Designing a minibinder against a Vibrio AraC family regulator

The target is an AraC family transcriptional regulator from Vibrio sp. EA2, and the sequence used may cover just one domain. The site is a largely nonpolar surface formed by several helices and nearby loops, including both ends of the chain.

Target sequence: SLTTVEMALPYPTDKRLIQICHLLQDQPASRQSIDEWGKRVGLTGRSVSRLFMNQTGMTFQKWRQRVRLLHALSLLLKPEPIAQVAYQCGYDSLSAFNQAFKLQFGCTASQLPLTLMQL

Starting binder, 69 residues: DALLKAIIVLLDVRQLEKGGDEKTIFENEEAYKKTAEELIKKNPDDPEVVEFAKKALKLLKSVVKKANQ

This is the structural model for those sequences.
């Protein structure tokens, strides 16, 4: 059954897309294009994009970004340099990571400890 | 990982407080409540999990109350 995390990360129903979702969660830093993911399951990237949006209500790119940021949060539960966390989640720059992390969680990675303490 | 889930729920509810519309709040209220309550039930001896899950429930109650005004 679904959990709140699964509801915040909606899954497709198509078996081929589910396989891609599992691989993305296993390899959050992967830089494979949507076309390359499609080839692994016998679909064009255009078909993956269309089916993913229809079945999840979310673009493939947004879904992958959310997976990466959830992984980043898990890494931040232990003391690691934030730049290293960004790299391990597939980001090329700390600036891009901080912007995406803040959009997803409402604070930057560096602000996370203070944010949790104040709540 | 129970601690991770508790933190995610708390941060998600904080996002609802800061900018969630009524539809989003009401659509997600039961799921967040159920998740936080289960985290407490399944992890009674983990004070961090219990603390963050209880904070999430308290904040959720406040968010829902404001949305009903």
């Amino acid at each position: 059954s679904l959990t709140t995390v699964e509801m915040a990360l909606p899954y497709p129903t198509d078996k081929r897309l589910i396989q891609i979702c599992h691989l993305l969660q296993d390899q959050p830093a992967s830089r494979q294009s949507i076309d390359e993911w499609g080839k692994r399951v016998g679909l064009t990237g255009r078909s993956v994009s269309r089916l993913f949006m229809n079945q999840t209500g979310m673009t493939f790119q947004k879904w992958r970004q959310r997976v990466r940021l959830l992984h980043a949060l898990s890494l931040l539960l232990k003391p690691e340099p934030i730049a290293q966390v960004a790299y391990q989640c597939g980001y090329d720059s700390l600036s891009a990571f901080n912007q995406a992390f803040k959009l997803q969680f409402g604070c930057t990675a560096s602000q996370l400890p203070l944010t949790l303490m104040q709540l | 990982d129970a601690l991770l889930k508790a933190i995610i729920v708390l941060l998600d509810v904080r996002q609802l407080e800061k900018g969630g519309d009524e539809k989003t709040i009401f659509e997600n209220e039961e799921a967040y409540k159920k998740t936080a309550e289960e985290l407490i039930k399944k992890n009674p001896d983990d004070p961090e999990v219990v603390e963050f899950a209880k904070k999430a429930l308290k904040l959720l109650k406040s968010v829902v109350k404001k949305a009903n005004q």

The binder's first helix lies across target L70, L73, L77, F105 and L116. Its second helix reaches target T4, and its third meets target L116 and L119. Every structure and binding outcome here is computed, and nothing is measured. Each trial makes one or more swaps in the template, the best design so far.

Trial 1 makes three swaps in the first helix: L to F at position 4, K to E at position 5 and L to F at position 11. Binder L4 rests on target L73, S74 and L77, K5 grazes target V5, and L11 meets target F105, L112 and L116. Predicted binding is much weaker, and the template stays. The rings add contacts with target L70 and L119, but binder R14 loses its hydrogen bond to the target G106 backbone. Extra bulk may disturb the helix's seating, though the charge reversal could also matter.

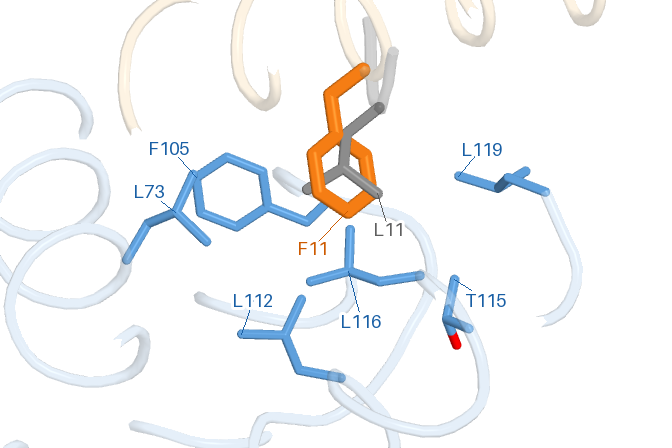
L to F at position 11 near target F105, L112 and L116, with the old side chain gray, the new one orange and target residues blue. In every panel, a dashed line is a polar contact in that particular model; the text counts only contacts that most of the models share.

Trial 2 swaps A to Q at position 31, where the second helix brushes target T4. Predicted binding is about the same, so the swap is not kept. Glutamine hydrogen-bonds to target S1, but a bond to a probably mobile chain end may be worth little.

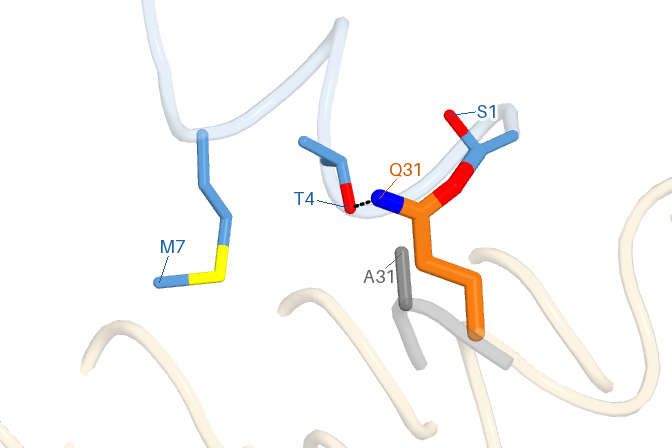
A to Q at position 31, with target S1, T4 and M7.

Trial 3 combines Y to N at position 32 with K to W at position 55. The tyrosine touches target T4, while the lysine, in the third helix, lies against target L119 and bonds to its backbone. The pair gives much weaker predicted binding and is dropped. The binder cannot be placed reliably, leaving no contacts to show which swap is responsible.

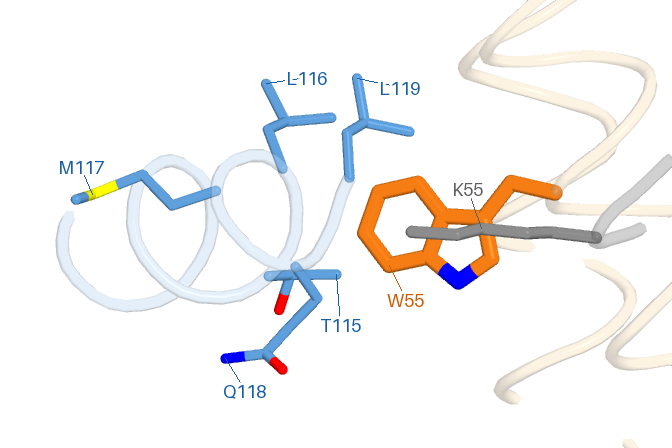
K to W at position 55, with target T115 through L119.

Trial 4 swaps K to N at position 5, where lysine only skims target V5. Predicted binding is stronger, and this becomes the template. Asparagine itself makes just faint contact with target T4 and V5, but binder I8 now reaches target T4 and binder Y32 reaches target M7. A shorter, neutral side chain may let this end of the target settle closer.

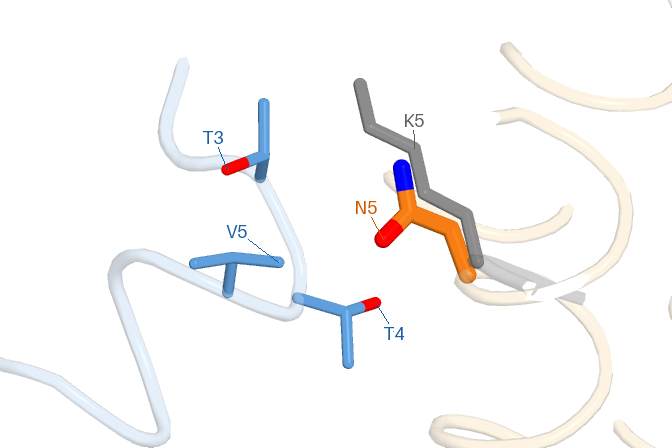
K to N at position 5, with target T3, T4 and V5.

Trial 5 pairs I to L at position 7 with T to S at position 35. The isoleucine sits on target L73 and L116, and the threonine, in the second helix, hydrogen-bonds to the target L2 backbone. Predicted binding weakens sharply, and neither swap is kept. Leucine retains both partners, serine only grazes target T3, and binder L11 loses target L116. Leucine's different branching may displace that neighbor, although the swaps are not separated.

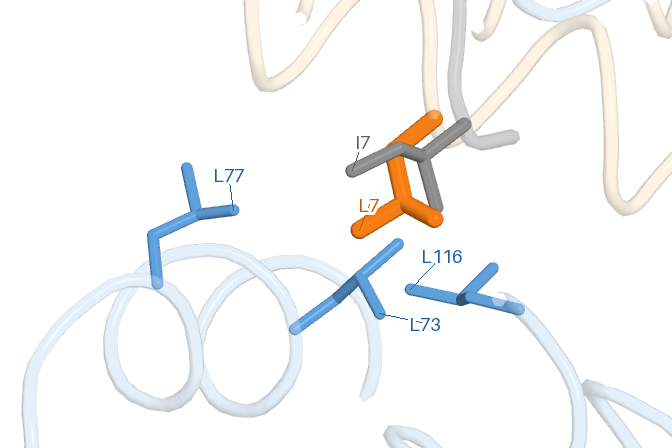
I to L at position 7, with target L73, L77 and L116.

Trial 6 swaps T to L at position 35, replacing the same threonine bonded to target L2. The result is weaker predicted binding, so the template stands. Leucine contacts target T4 and M7, while binder L3 comes off target L77. A larger residue here may tilt the binder away from contacts elsewhere.

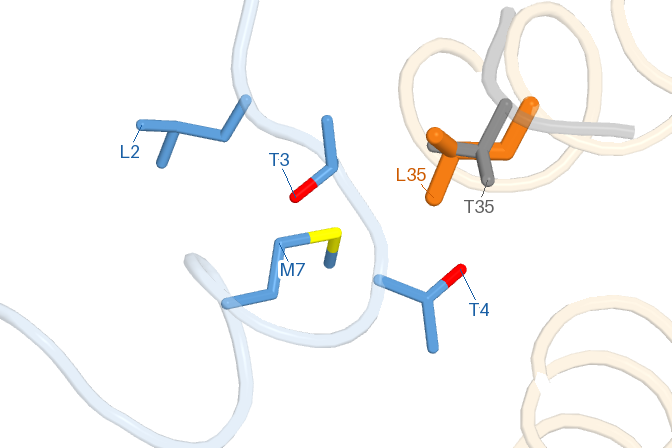
T to L at position 35, with target L2, T3, T4 and M7.

Trial 7 changes Y to N at position 32 and E to D at position 38, both in the second helix. The tyrosine leans on target M7, and the glutamate has no lasting target contact. Binding is predicted to be weaker, and both swaps are discarded. Asparagine scarcely reaches target T4, aspartate stays off the interface, and the binder shifts, its I8 trading target T4 and L70 for M7. Loss of the ring is the likelier cause.

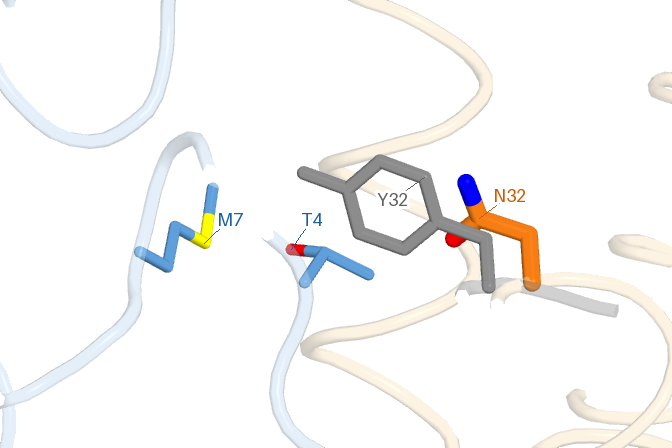
Y to N at position 32, with target T4 and M7.

Trial 8 swaps N to D at position 5, Y to S at position 32 and F to K at position 52. The asparagine brushes target T4 and V5, the tyrosine meets target M7, and the third-helix phenylalanine covers target L116. Predicted binding is far weaker, leaving the template unchanged. None of the new residues holds a target contact. Removing two rings from nonpolar partners plausibly hurts, as might the new charges.

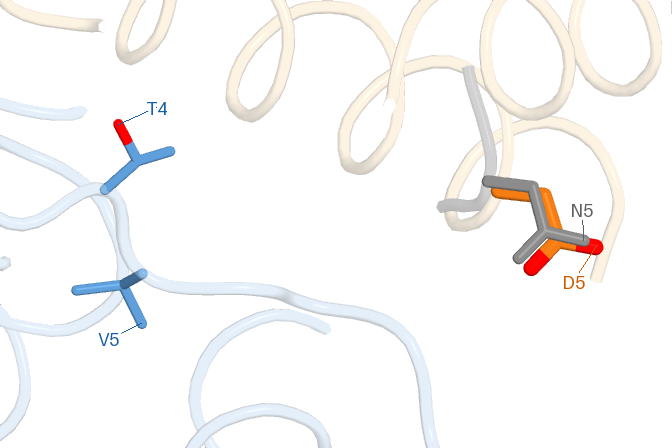
N to D at position 5, with target T4 and V5.

Trial 9 swaps I to V at positions 7 and 8. Binder I7 touches target L73 and L116, and I8 touches target T4, L70 and L73. Predicted binding strengthens, and both valines enter the template. Binder V7 adds target L77, which binder L4 gives up, while V8 keeps only target T4. The contacts alone do not explain the gain, but smaller side chains may seat the helix more comfortably.

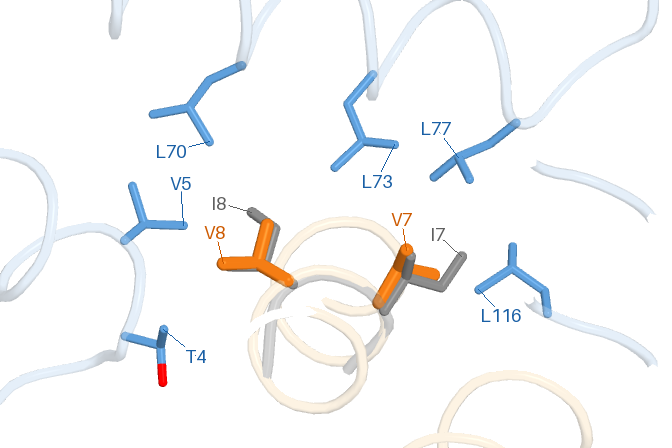
I to V at positions 7 and 8, with target T4, L70, L73, L77 and L116.

Trial 10 joins L to Y at position 10 with L to T at position 11. Binder L10 rests on target L119, and L11 on target L73, F105 and L116. Much weaker predicted binding follows, and both leucines stay. No dependable bound arrangement emerges. Threonine may be too small and polar for this patch, though tyrosine could contribute.

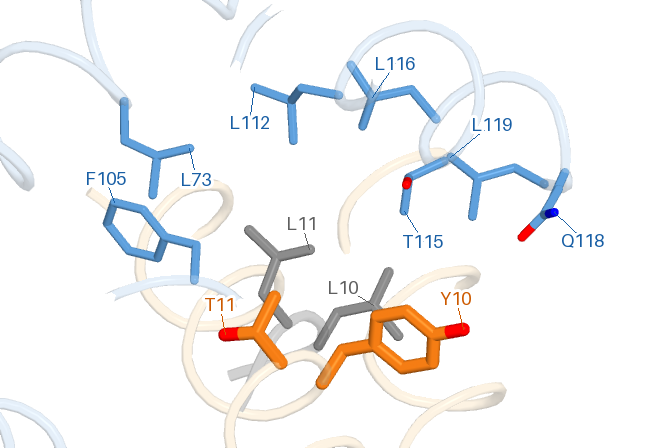
L to Y at position 10 and L to T at position 11, with target L73, F105, L116 and L119.

Trial 11 swaps F to Y at position 52, against target L116. Predicted binding is essentially unchanged, and the template keeps phenylalanine. Tyrosine makes the same contact, suggesting that the ring does the work and the hydroxyl is merely tolerated.

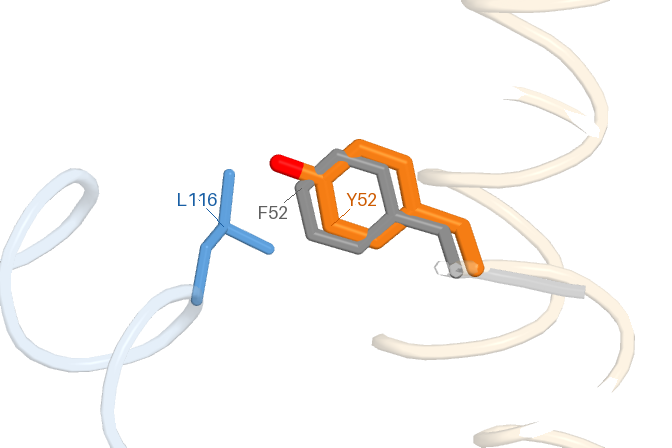
F to Y at position 52, with target L116.

Trial 12 changes L to N at position 11 and K to R at position 55. The leucine lies among target L73, F105 and L116, and the lysine bonds to the target L119 backbone. The variant is set aside with far weaker predicted binding. Its placement on the target is uncertain. Burying a polar amide among nonpolar residues is a likely cost, but arginine's effect is not isolated.

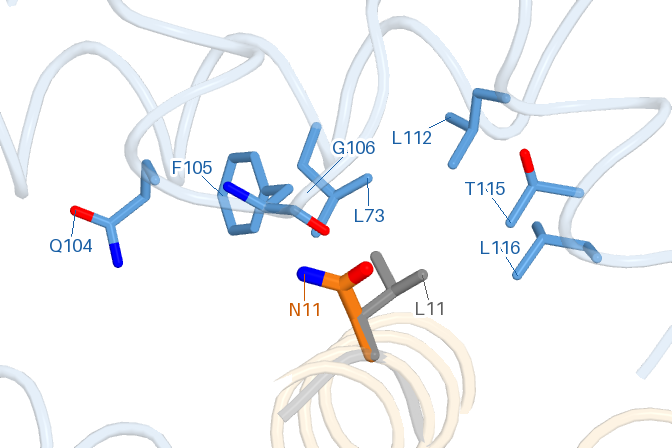
L to N at position 11, overlaid on the template's pose, with target L73, F105, L112 and L116.

Trial 13 swaps T to A at position 35, where threonine bonds to the target L2 backbone. Predicted binding holds about level, and the template remains. Alanine only brushes target T3 and T4. The hydrogen bond thus seems dispensable, which points to bulk as leucine's problem in trial 6.

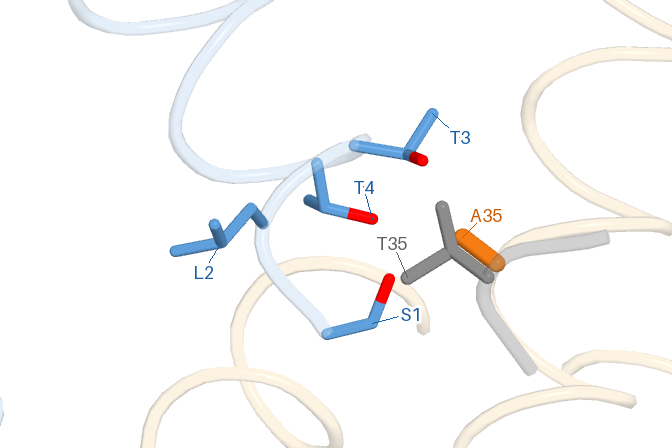
T to A at position 35, with target S1 through T4.

Trial 14 swaps V to L at position 9, L to V at position 11 and R to Y at position 14. Binder V9 touches target T4, and L11 meets target L73, F105 and L116. Binder R14 bonds to the target G106 backbone and lies along target T115 and L119. Predicted binding is much weaker, so nothing carries forward. With no trustworthy pose the cause is unclear, though this again fits a need for leucine at position 11.

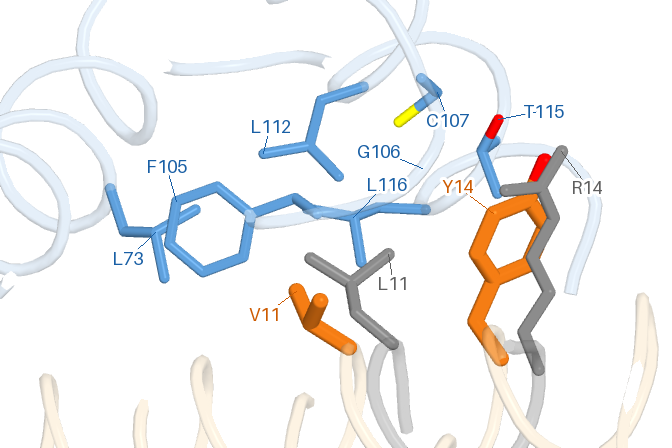
R to Y at position 14 and L to V at position 11, with target F105, G106, T115 and L116.

Trial 15 makes the swap L to F at position 4 alone, where leucine now touches target L73 and S74. Predicted binding comes out weaker, and leucine stays. The ring adds target L70 and L77, but hydrogen bonds vanish between binder Q15 and target Q104, and between binder T35 and target L2. The ring probably wedges the binder out of position despite touching more.

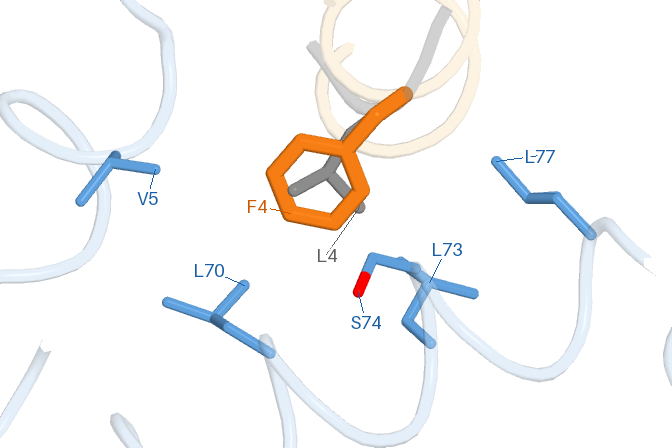
L to F at position 4, with target L70, L73, S74 and L77.

Trial 16 swaps V to A at position 9, D to T at position 21 and T to A at position 35. The valine touches target T4, the aspartate sits in a loop without a steady target partner, and the threonine bonds to target L2. Predicted binding is stronger, and all three are kept. Binder A9 still meets target T4, A35 grazes target L2 and T4, and T21 stays off the interface. Binder N5 gains hydrogen bonds to target T3 and T4, and binder L4 reaches target V5. The alanines may make room for this segment, but no single swap can be credited.

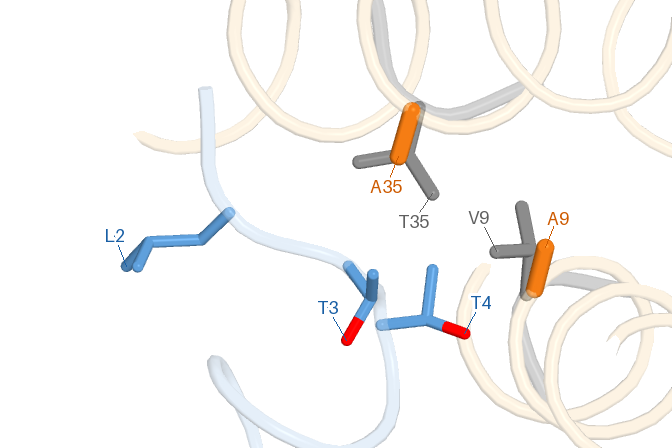
T to A at position 35 and V to A at position 9, with target L2, T3 and T4.

The best design comes from trial 16 and carries N5, V7, V8, A9, T21 and A35. Its predicted binding is much stronger than the starting binder's, and its interface is confidently modelled.

Final sequence: DALLNAVVALLDVRQLEKGGTEKTIFENEEAYKKAAEELIKKNPDDPEVVEFAKKALKLLKSVVKKANQ

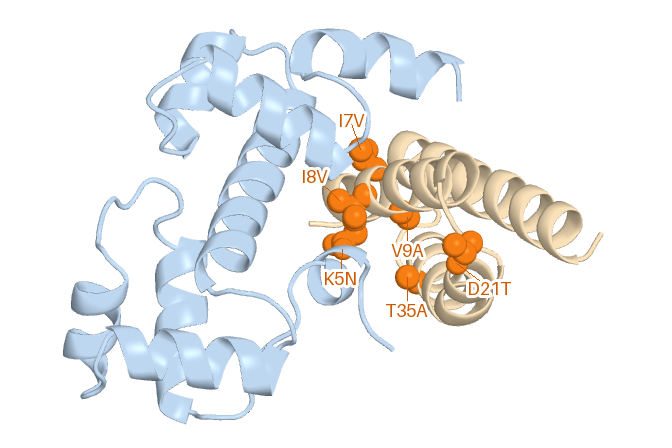
The final complex, with the target pale blue, the binder pale orange and side chains that differ from the start as orange spheres.

The predictions favor a first helix with modestly sized nonpolar side chains: leucine at binder positions 4 and 11 and valine at 7 over target L73 and its neighbors, with valine at 8 beside target T4. Every variant replacing binder L11 is predicted to bind far more weakly, though each includes other swaps. The favored designs also retain binder R14 and Q15, which bond to the target backbone at G106 and Q104, and aromatic rings at binder positions 32 and 52, against target M7 and L116.

Near the target's first residues, the predictions favor neutral, hydrogen-bonding asparagine at binder position 5 and small side chains at 9 and 35. They disfavor extra bulk at 4 and 35 and, on the evidence of combined swaps, acidic residues at 5 and small polar ones at 11 and 32.